# Substitutions in an antibody Fv against Immunity protein 68

Target, Immunity protein 68 from Bacillales (possibly one domain of it): MLKRKWEKNMYISKWWGDLIGGSDDSLALVDYLEQLDSTNVTLNQILKDLGLDVLLSEGDLKSGGSIGFDIKNANGTFRAELDIACSALIDLSAIVLESQKSGYVDLHDLDEDRKSRKLYIDASEEKRNLLRDELYKFSRDPLAYELAELVPVDDMKELAEKEKMIADELAPLS

Starting Fv, numbered sequentially along each chain: VH: EVQLVESGGGLVQPGGSLRLSCEASEIALSFSSMNWVRQAPGKGLEWVSIIQPRGKTYYADSVKGRFTISRDNSKNTMYLQMNSLRAEDTAVYYCARLSWTDYFDFWGQGTLVTVSS VL: QSVLTQPPSVSAAPGQKVTISCSGSSSNIGDNDVSWYQQLPGTAPKLLIYDNSKRPSGIPDRFSGSKSGTSATLGITGLQTGDEADYYCGTFDDSLDAYVFGGGTKLTVL

Computed backbone of the complex, before any changes:
């Protein structure tokens, strides 16, 4: 179906499937999650596996280029790539929020072409705060990010509004 | 500014084939739903096909099974392979971007396909 | 026959106002947001109105849009000769799993 309207299987379905979750980088992120050996994973492990932990510690996703990472499965190790780090972080933040709200995220709900597989993502308060703070930086100045060269300005403004809502829910400020 | 440039139009006989191209600039196909919309001479607009990010494709019933939309992200180019062409396929073919909330915000200038014996 | 029905033509004098109707069904206009496109003679279509009533940057506020039930309306006030064009409504149709356009309305400014 070109447009899914009545099947809202996730809490994040109100955001997922277009600028969030609808890109080629989103597919690569789902490929990573699908290849995990265990259905239990920590956000810290995901950040390390994707190489996002290094980018976050350096504190600048605005000019970040592609991120290469390894996918390991029963068939071997394969090199994969995320073209735009800030887009990948926004997608990951939505997935973490889904796991927090629902207790899991199902790969089939992220991409209808996948078999159903529920992942249980353990995200510490510290790591959720880290994601929230980066999402807030994006929302304050979305046009300063590399993604703005690849996506029209009006889409960037809409993305900023939506991902700020995700940030607010992911780790509410006191 | 966003630019969409179509090419590959021309004169072809009924039953023939033709491949259209649309090269995009200032947007990436990995983040955009790209479409073909056609307009027969003196007639209205007709949606033909879409390719979404992640490679998902959909077609109007009038072209299903005869036309194939595809893309090459490394060239930032979308294609329409048109087979088994009919006289009613004669039209200007526009490349257009569909926003995530379902409106066409950017259009090319079109390429003419004429199907005639 | 277009899925969305528009009058074939409308006309009015410079400075006056016109409306252009777009009639659909519950599977298209009833469930989905409507956009409007202007096509000046010999040119590609251009986005005029999106999300039923919003104007993209550069479109003057004398262009307006609205939606009620299964119908949409484009309003143009302060008509100018440069407004002579074909106007199309468009929306997604849930039953066809496709984007659909109206048949178009030719505006003449006399």
């Amino acid at each position: 179906m070109l447009k899914r309207k009545w099947e809202k299987n996730m809490y994040i379905s109100k955001w997922w499937g277009d600028l969030i979750g609808g890109s080629d980088d989103s597919l690569a992120l789902v490929d990573y999650l699908e290849q995990l050996d265990s259905t239990n994973v920590t956000l810290n492990q995901i950040l390390k596996d994707l190489g996002l932990d290094v980018l976050l510690s350096e504190g600048d996703l605005k000019s970040g280029g592609s991120i290469g990472f390894d996918i390991k499965n029963a068939n071997g190790t394969f090199r994969a790539e995320l073209d735009i780090a800030c887009s990948a972080l926004i997608d990951l933040s939505a997935i973490v929020l889904e796991s927090q709200k629902s207790g899991y995220v199902d790969l089939h709900d992220l991409d209808e072409d996948r078999k159903s597989r529920k992942l249980y993502i353990d995200a510490s308060e510290e790591k959720r705060n880290l994601l929230r703070d980066e999402l807030y930086k994006f929302s304050r100045d979305p046009l300063a990010y590399e993604l703005a060269e690849l996506v029209p300005v009006d889409d960037m403004k809409e993305l900023a509004e939506k991902e700020k809502m995700i940030a607010d829910e992911l780790a509410p400020l006191s | 500014e966003v630019q969409l440039v179509e090419s590959g139009g021309g004169l072809v006989q009924p039953g023939g084939s033709l491949r259209l191209s649309c090269e995009a600039s200032e947007i990436a196909l990995s983040f955009s739903s790209m479409n073909w919309v056609r307009q027969a001479p003196g007639k209205g607009l007709e949606w033909v096909s879409i390719i979404q990010p992640r490679g998902k494709t959909y077609y109007a019933d009038s072209v299903k099974g005869r036309f194939t939309i595809s893309r090459d992200n490394s060239k930032n180019t979308m294609y329409l392979q048109m087979n088994s062409l009919r006289a009613e396929d004669t039209a200007v073919y526009y490349c257009a971007r569909l926003s995530w909330t379902d409106y066409f915000d950017f259009w090319g200038q079109g390429t003419l396909v004429t199907v005639s014996s | 026959q277009s899925v969305l029905t528009q009058p074939p033509s409308v006309s009015a004098a410079p400075g006056q106002k016109v409306t252009i109707s777009c009639s659909g069904s519950s599977s298209n206009i009833g469930d989905n947001d409507v956009s409007w496109y202007q096509q000046l003679p010999g040119t590609a279509p251009k986005l005029l109105i999106y999300d039923n009533s919003k104007r993209p940057s550069g479109i003057p506020d004398r262009f307006s849009g609205s939606k009620s039930g299964t119908s949409a309306t484009l309003g143009i006030t302060g008509l100018q000769t440069g407004d002579e064009a074909d106007y199309y409504c468009g929306t997604f149709d849930d039953s066809l799993d496709a984007y659909v356009f109206g048949g178009g309305t030719k505006l003449t400014v006399l």

All structures and binding effects here came from computation, not measurement.

## Candidate 1

Heavy-chain F31→Q/Y58→L replaced two aromatic residues. F31, in CDR-H1, had nestled among target S23, I84, S87, L147, L150 and V151, while Y58, in CDR-H2, had touched target M1 and L2 and hydrogen-bonded to the M1 backbone. Placed in the starting sequence, the pair shifted predicted binding very unfavorably. No reliable pose emerged. Polar glutamine probably suited the largely hydrophobic pocket poorly, and leucine could not supply tyrosine's hydrogen bond.

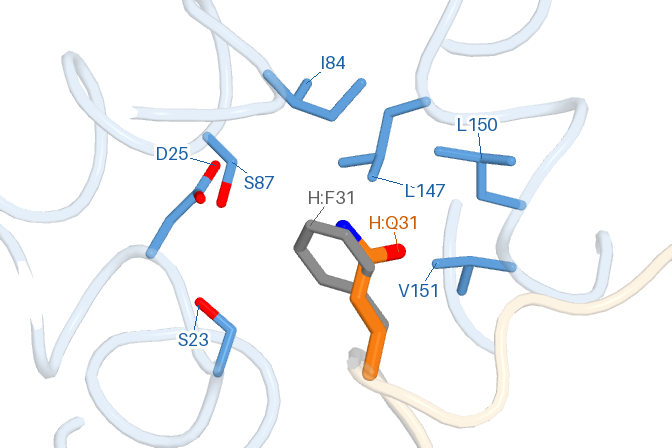
Heavy-chain F31→Q on the parent pose, with the old side chain gray, the new one orange, and target residues including I84, L147, L150 and V151 blue. Only one of the repeated predictions is pictured each time, with dashes for its possible hydrogen bonds; a bond that most other predictions lack is treated as absent in the text.

## Candidate 2

Heavy-chain A28→P/Y58→F removed the hydroxyl bonded to target M1 and altered a CDR-H1 alanine that had rested on target L150, sharing a backbone hydrogen bond. The pair was evaluated, and the computed call was unfavorable. The Fv docked differently, with P28 on target G17 and F58 on target K5 and W6. Proline lacks a backbone NH, so each substitution may have removed a bond that positioned the binder.

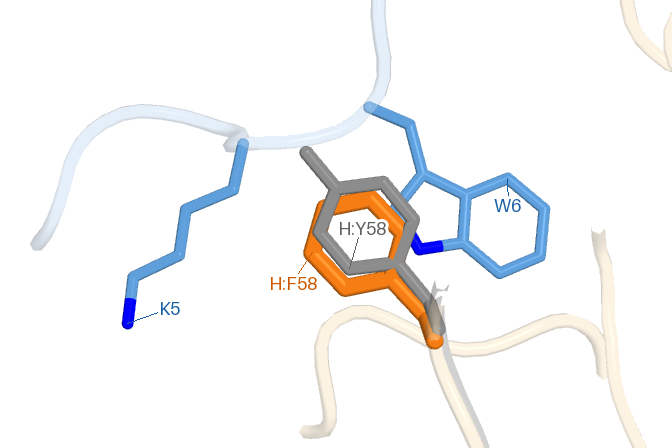
Heavy-chain Y58→F beside target K5 and W6, with the parent laid onto the candidate's pose.

## Candidate 3

Heavy-chain P53→L/light-chain N32→Q changed a CDR-H2 proline that had leaned on target S23 and a CDR-L1 asparagine hydrogen-bonded to target K3 and K5. Carrying both, the modelled complex appeared far less stable than with the parent sequence. Its contacts were uncertain. Losing proline may have loosened the loop, or the longer amide may have overshot its partners.

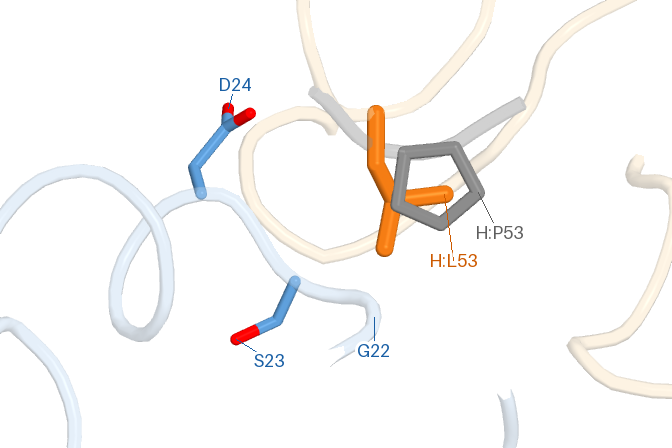
Heavy-chain P53→L beside target G22, S23 and D24.

## Candidate 4

Heavy-chain K56→R/W100→Y altered a CDR-H2 lysine salt-bridged to target D111 and E112 and a CDR-H3 tryptophan lying against target D18, L19 and E158. With these in place, the Fv was predicted to bind much worse, and it could not be docked with confidence. Although charge and aromaticity were conserved, the shape of the lysine or the breadth of the indole may have mattered.

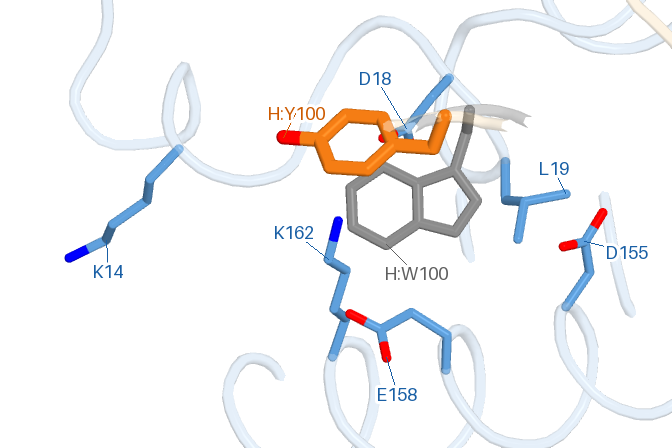
Heavy-chain W100→Y on the parent pose, near target D18, L19, D155 and E158.

## Candidate 5

Heavy-chain F31→L/D102→E changed the pocket phenylalanine and lengthened a CDR-H3 aspartate that had paired with target K3. The outcome was a large loss of predicted binding, with no dependable pose. Hydrophobicity without a flat ring may have been insufficient at position 31, though the glutamate could also have been responsible.

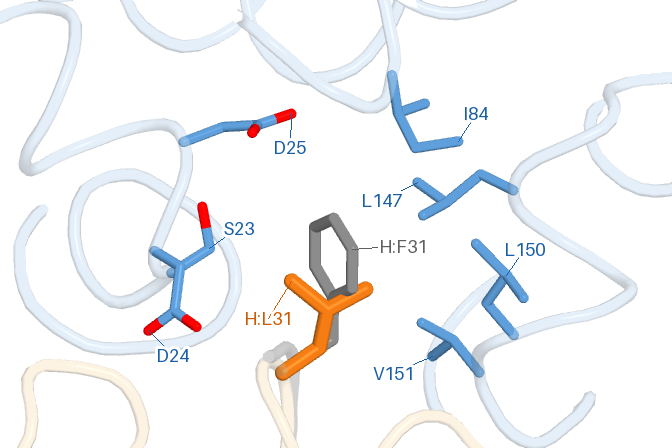
Heavy-chain F31→L on the parent pose, among target S23, I84, L147, L150 and V151.

## Candidate 6

Heavy-chain S33→D/light-chain F92→L changed a CDR-H1 serine with no lasting target contact and a CDR-L3 phenylalanine that had touched target L2 and K3. Placed in the parent sequence, the pair shifted predicted binding favorably and was carried forward.

Heavy-chain D33 formed a salt bridge with target R4, which heavy-chain Q52 now also touched, while light-chain L92 kept the phenylalanine's contacts. Light-chain D94 moved its salt bridge from target K5 to K3, and heavy-chain D102 lost its own to K3. An added acid plausibly suited the target's basic N-terminal stretch, but neither substitution was tested alone.

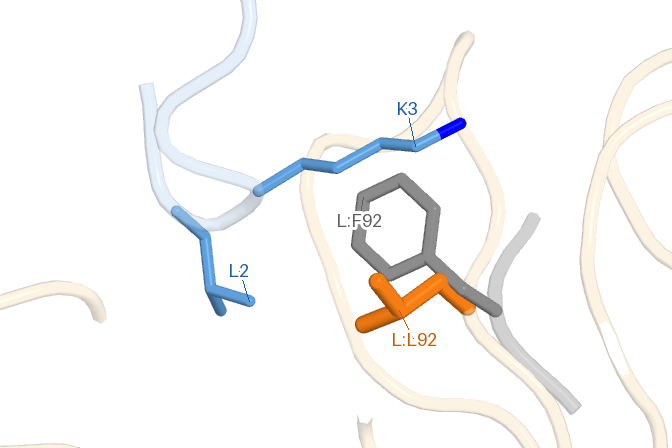
Light-chain F92→L beside target L2 and K3.

## Candidate 7

Heavy-chain K56→M/light-chain D31→W replaced the lysine, by then paired with target D111 and D113, and a CDR-L1 aspartate that had grazed target K3. On evaluation, the computed call was strongly unfavorable, and the pose was unresolved. Neutral methionine could not form those salt bridges, and tryptophan may have crowded the interface edge.

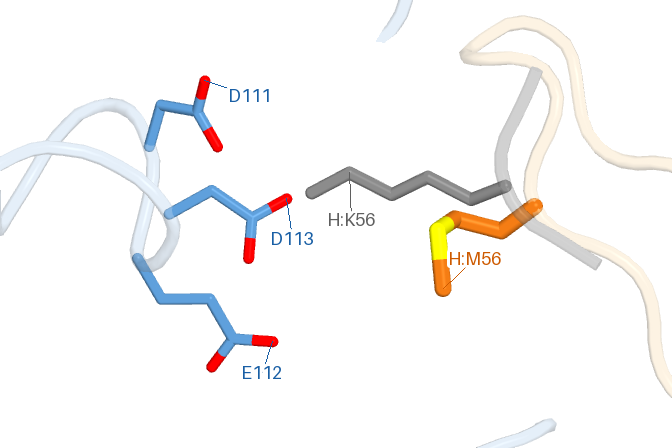
Heavy-chain K56→M near target D111, E112 and D113.

## Candidate 8

Heavy-chain S99→L/light-chain D33→Y enlarged a CDR-H3 serine that had brushed target D155 and a CDR-L1 aspartate with no consistent partner. With both, the modelled complex appeared much less stable. Neither new residue gained contacts, while heavy-chain I27 left target P152 and heavy-chain Q52 left target R4. The bulk may have displaced neighboring loops, outweighing any relief as heavy-chain D105 parted from the like-charged target D155.

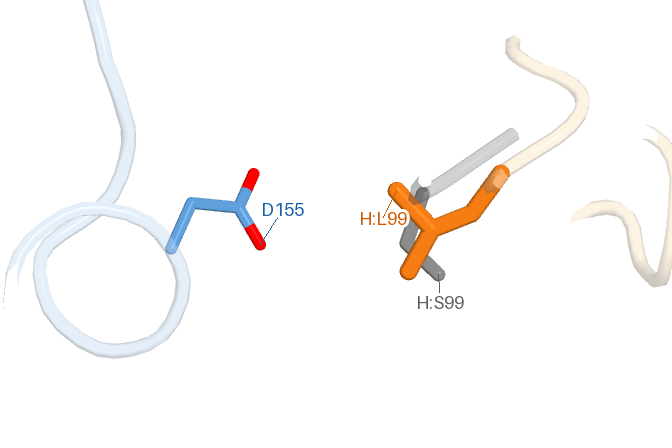
Heavy-chain S99→L beside target D155.

## Candidate 9

Heavy-chain D33→S/S99→D removed the acid paired with target R4 and added one at the serine bordering target D155. With these substitutions, the Fv was expected to bind far worse. No trustworthy pose was found. The pair probably exchanged an attraction for a repulsion, suggesting that the placement of charge mattered even at constant net charge.

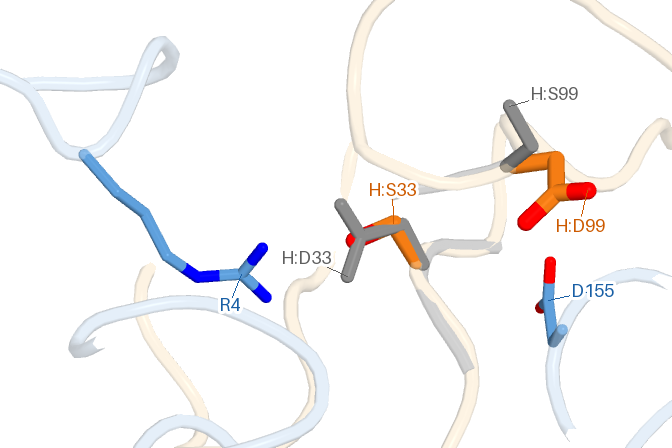
Heavy-chain D33→S/S99→D on the parent pose, with target R4 and D155.

## Candidate 10

Heavy-chain S99→G/Y103→A trimmed two CDR-H3 residues, the serine bordering target D155 and a tyrosine without persistent target contact. The outcome was a gain in predicted binding, and both joined the parent sequence. Neither new residue engaged the target steadily, and the only added contact was heavy-chain P53 against target D24. The contacts did not explain the gain, though smaller residues may have let the loop settle more easily.

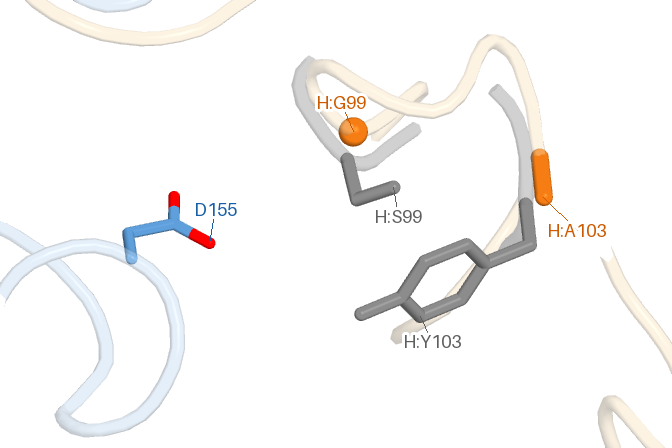
Heavy-chain S99→G/Y103→A, with target D155.

## Candidate 11

Heavy-chain A28→S/light-chain Y99→W changed the alanine on target L150 and a CDR-L3 tyrosine that had made no sustained contact. Introduced into the parent sequence, the pair moved computed binding favorably and was kept.

Heavy-chain S28 retained the backbone bond to target L150, unlike the earlier proline, and light-chain W99 reached target L2. In the heavy chain, S30 added a hydrogen bond to target D24, and L98 and the G99 backbone engaged target R4, while Q52 and P53 released R4 and D24, respectively. The larger ring may have enclosed target L2 more fully, although its contribution was not separated from the serine's.

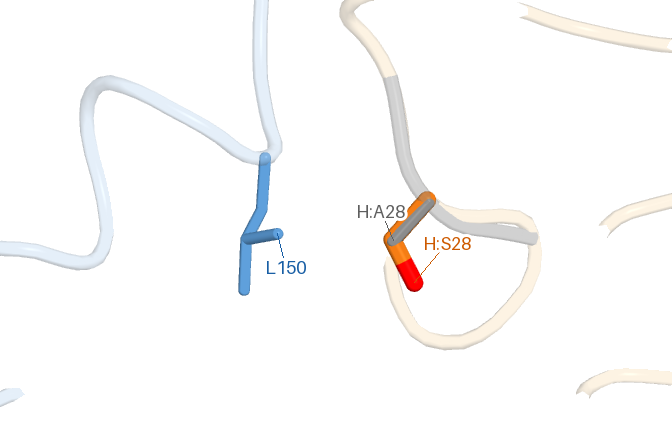
Heavy-chain A28→S beside target L150.

## Candidate 12

Heavy-chain K56→M/R97→N neutralized the lysine facing target D111 and D113 and a CDR-H3 arginine that had lain on target P152 and salt-bridged to D155. The pair was assessed, and the prediction was strongly unfavorable, with no credible pose. Removing positive partners from two acidic patches was the likely cause.

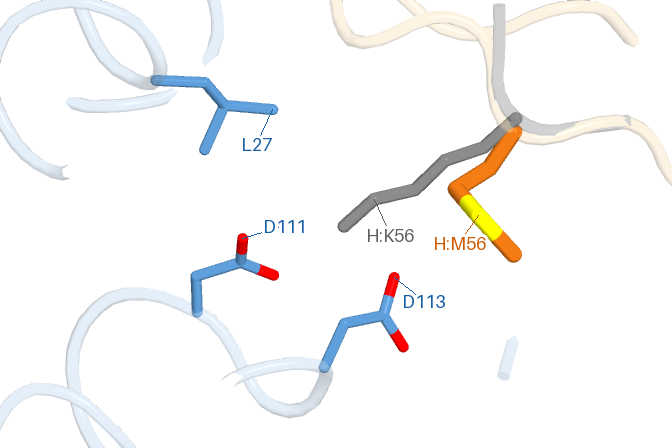
Heavy-chain K56→M on the parent pose, near target L27, D111 and D113.

## Candidate 13

Heavy-chain F31→Q/W100→R replaced the pocket phenylalanine and the tryptophan covering target D18, L19, D155 and E158. Carrying these, the modelled complex appeared far less stable. R100 touched target L19 and formed salt bridges with D155 and E158, but Q31 only skimmed the pocket. Heavy-chain I27 and L98 lost their packing on target V151 and R4, and heavy-chain S30 lost a hydrogen bond to target D24. The new charge pairs apparently could not repay the lost aromatic packing.

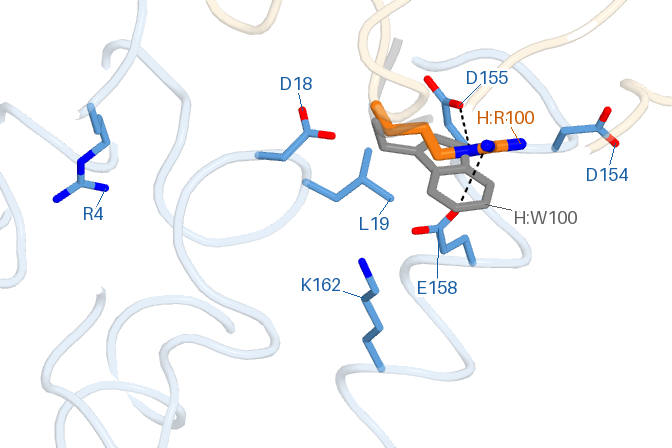
Heavy-chain W100→R among target D18, L19, D155 and E158.

## Candidate 14

Heavy-chain Y58→T/light-chain L92→K changed the tyrosine on target M1 and L2 and the leucine on target L2 and K3. With both in place, the Fv was predicted to bind worse. Both new residues touched target L2, and K92 hydrogen-bonded to the K3 backbone, but T58 no longer reached M1. Heavy-chain W47 and I50 left target L2, and heavy-chain D33 lost its salt bridge with target R4. A shorter side chain and an added positive charge probably unsettled the fit around this basic segment.

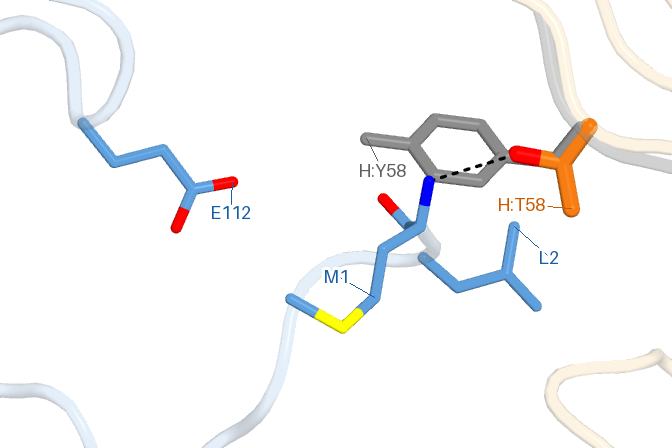
Heavy-chain Y58→T near target M1, L2 and E112.

## Candidate 15

Heavy-chain F31→H/F106→Y put more polar rings in place of the pocket phenylalanine and a CDR-H3 phenylalanine resting on target P152. The result was a large loss of computed binding. Y106 still touched P152, whereas H31 kept target S23, L147 and V151 but lost I84 and L150. Nearby heavy-chain I27, S30 and D33 also lost interactions. This pointed to a poorly filled pocket, without excluding an effect of the tyrosine.

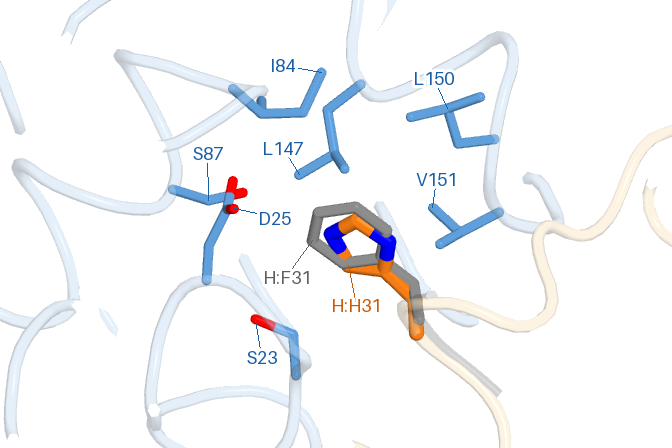
Heavy-chain F31→H among target S23, I84, L147, L150 and V151.

## Candidate 16

Heavy-chain S30→K/light-chain A98→Y enlarged a CDR-H1 serine that had held target D24 through backbone and side-chain hydrogen bonds, and a CDR-L3 alanine in faint contact with target L2. Placed in the parent sequence, the pair shifted predicted binding very unfavorably and left the pose uncertain. Despite its complementary charge, lysine may have been too long for the serine's place, or tyrosine may have crowded target L2.

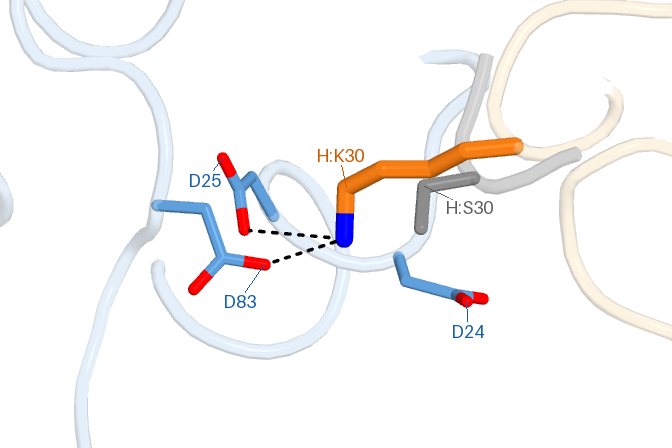
Heavy-chain S30→K near target D24, D25 and D83.

## The resulting design and what the target favored

Candidate 11 was the best overall, with predicted binding far better than at the start and a confidently modelled interface. It carried heavy-chain A28→S/S33→D/S99→G/Y103→A and light-chain F92→L/Y99→W.

Final sequence: VH: EVQLVESGGGLVQPGGSLRLSCEASEISLSFSDMNWVRQAPGKGLEWVSIIQPRGKTYYADSVKGRFTISRDNSKNTMYLQMNSLRAEDTAVYYCARLGWTDAFDFWGQGTLVTVSS VL: QSVLTQPPSVSAAPGQKVTISCSGSSSNIGDNDVSWYQQLPGTAPKLLIYDNSKRPSGIPDRFSGSKSGTSATLGITGLQTGDEADYYCGTLDDSLDAWVFGGGTKLTVL

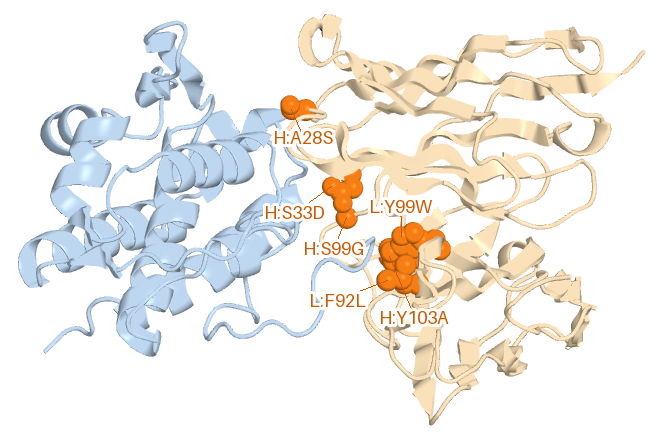
The whole final complex, with the target pale blue, the binder pale orange and the side chains that differ from the start as orange spheres.

Because substitutions came in pairs, preferences at single positions remained inferences. The predictions favored phenylalanine at heavy-chain 31 for the pocket lined by target I84, L147, L150 and V151, and tryptophan at heavy-chain 100 over target L19. Around target M1 and L2, they favored heavy-chain Y58 and the hydrophobic light-chain L92 and W99.

They also favored charges matched patch by patch: heavy-chain K56 toward target D111 and D113, heavy-chain R97 toward target D155, and acids at heavy-chain 33 and 102 and light-chain 94 toward target R4 and K3. Small residues suited heavy-chain 28, 30 and 99, where the backbone itself bonded to the target.

The changes to avoid, by these predictions, were polar or nonaromatic replacements for heavy-chain F31, loss of the heavy-chain Y58 hydrogen bond, proline at heavy-chain 28, bulk at heavy-chain 30 or 99, and removal of the charged partners facing the target's acidic and basic patches.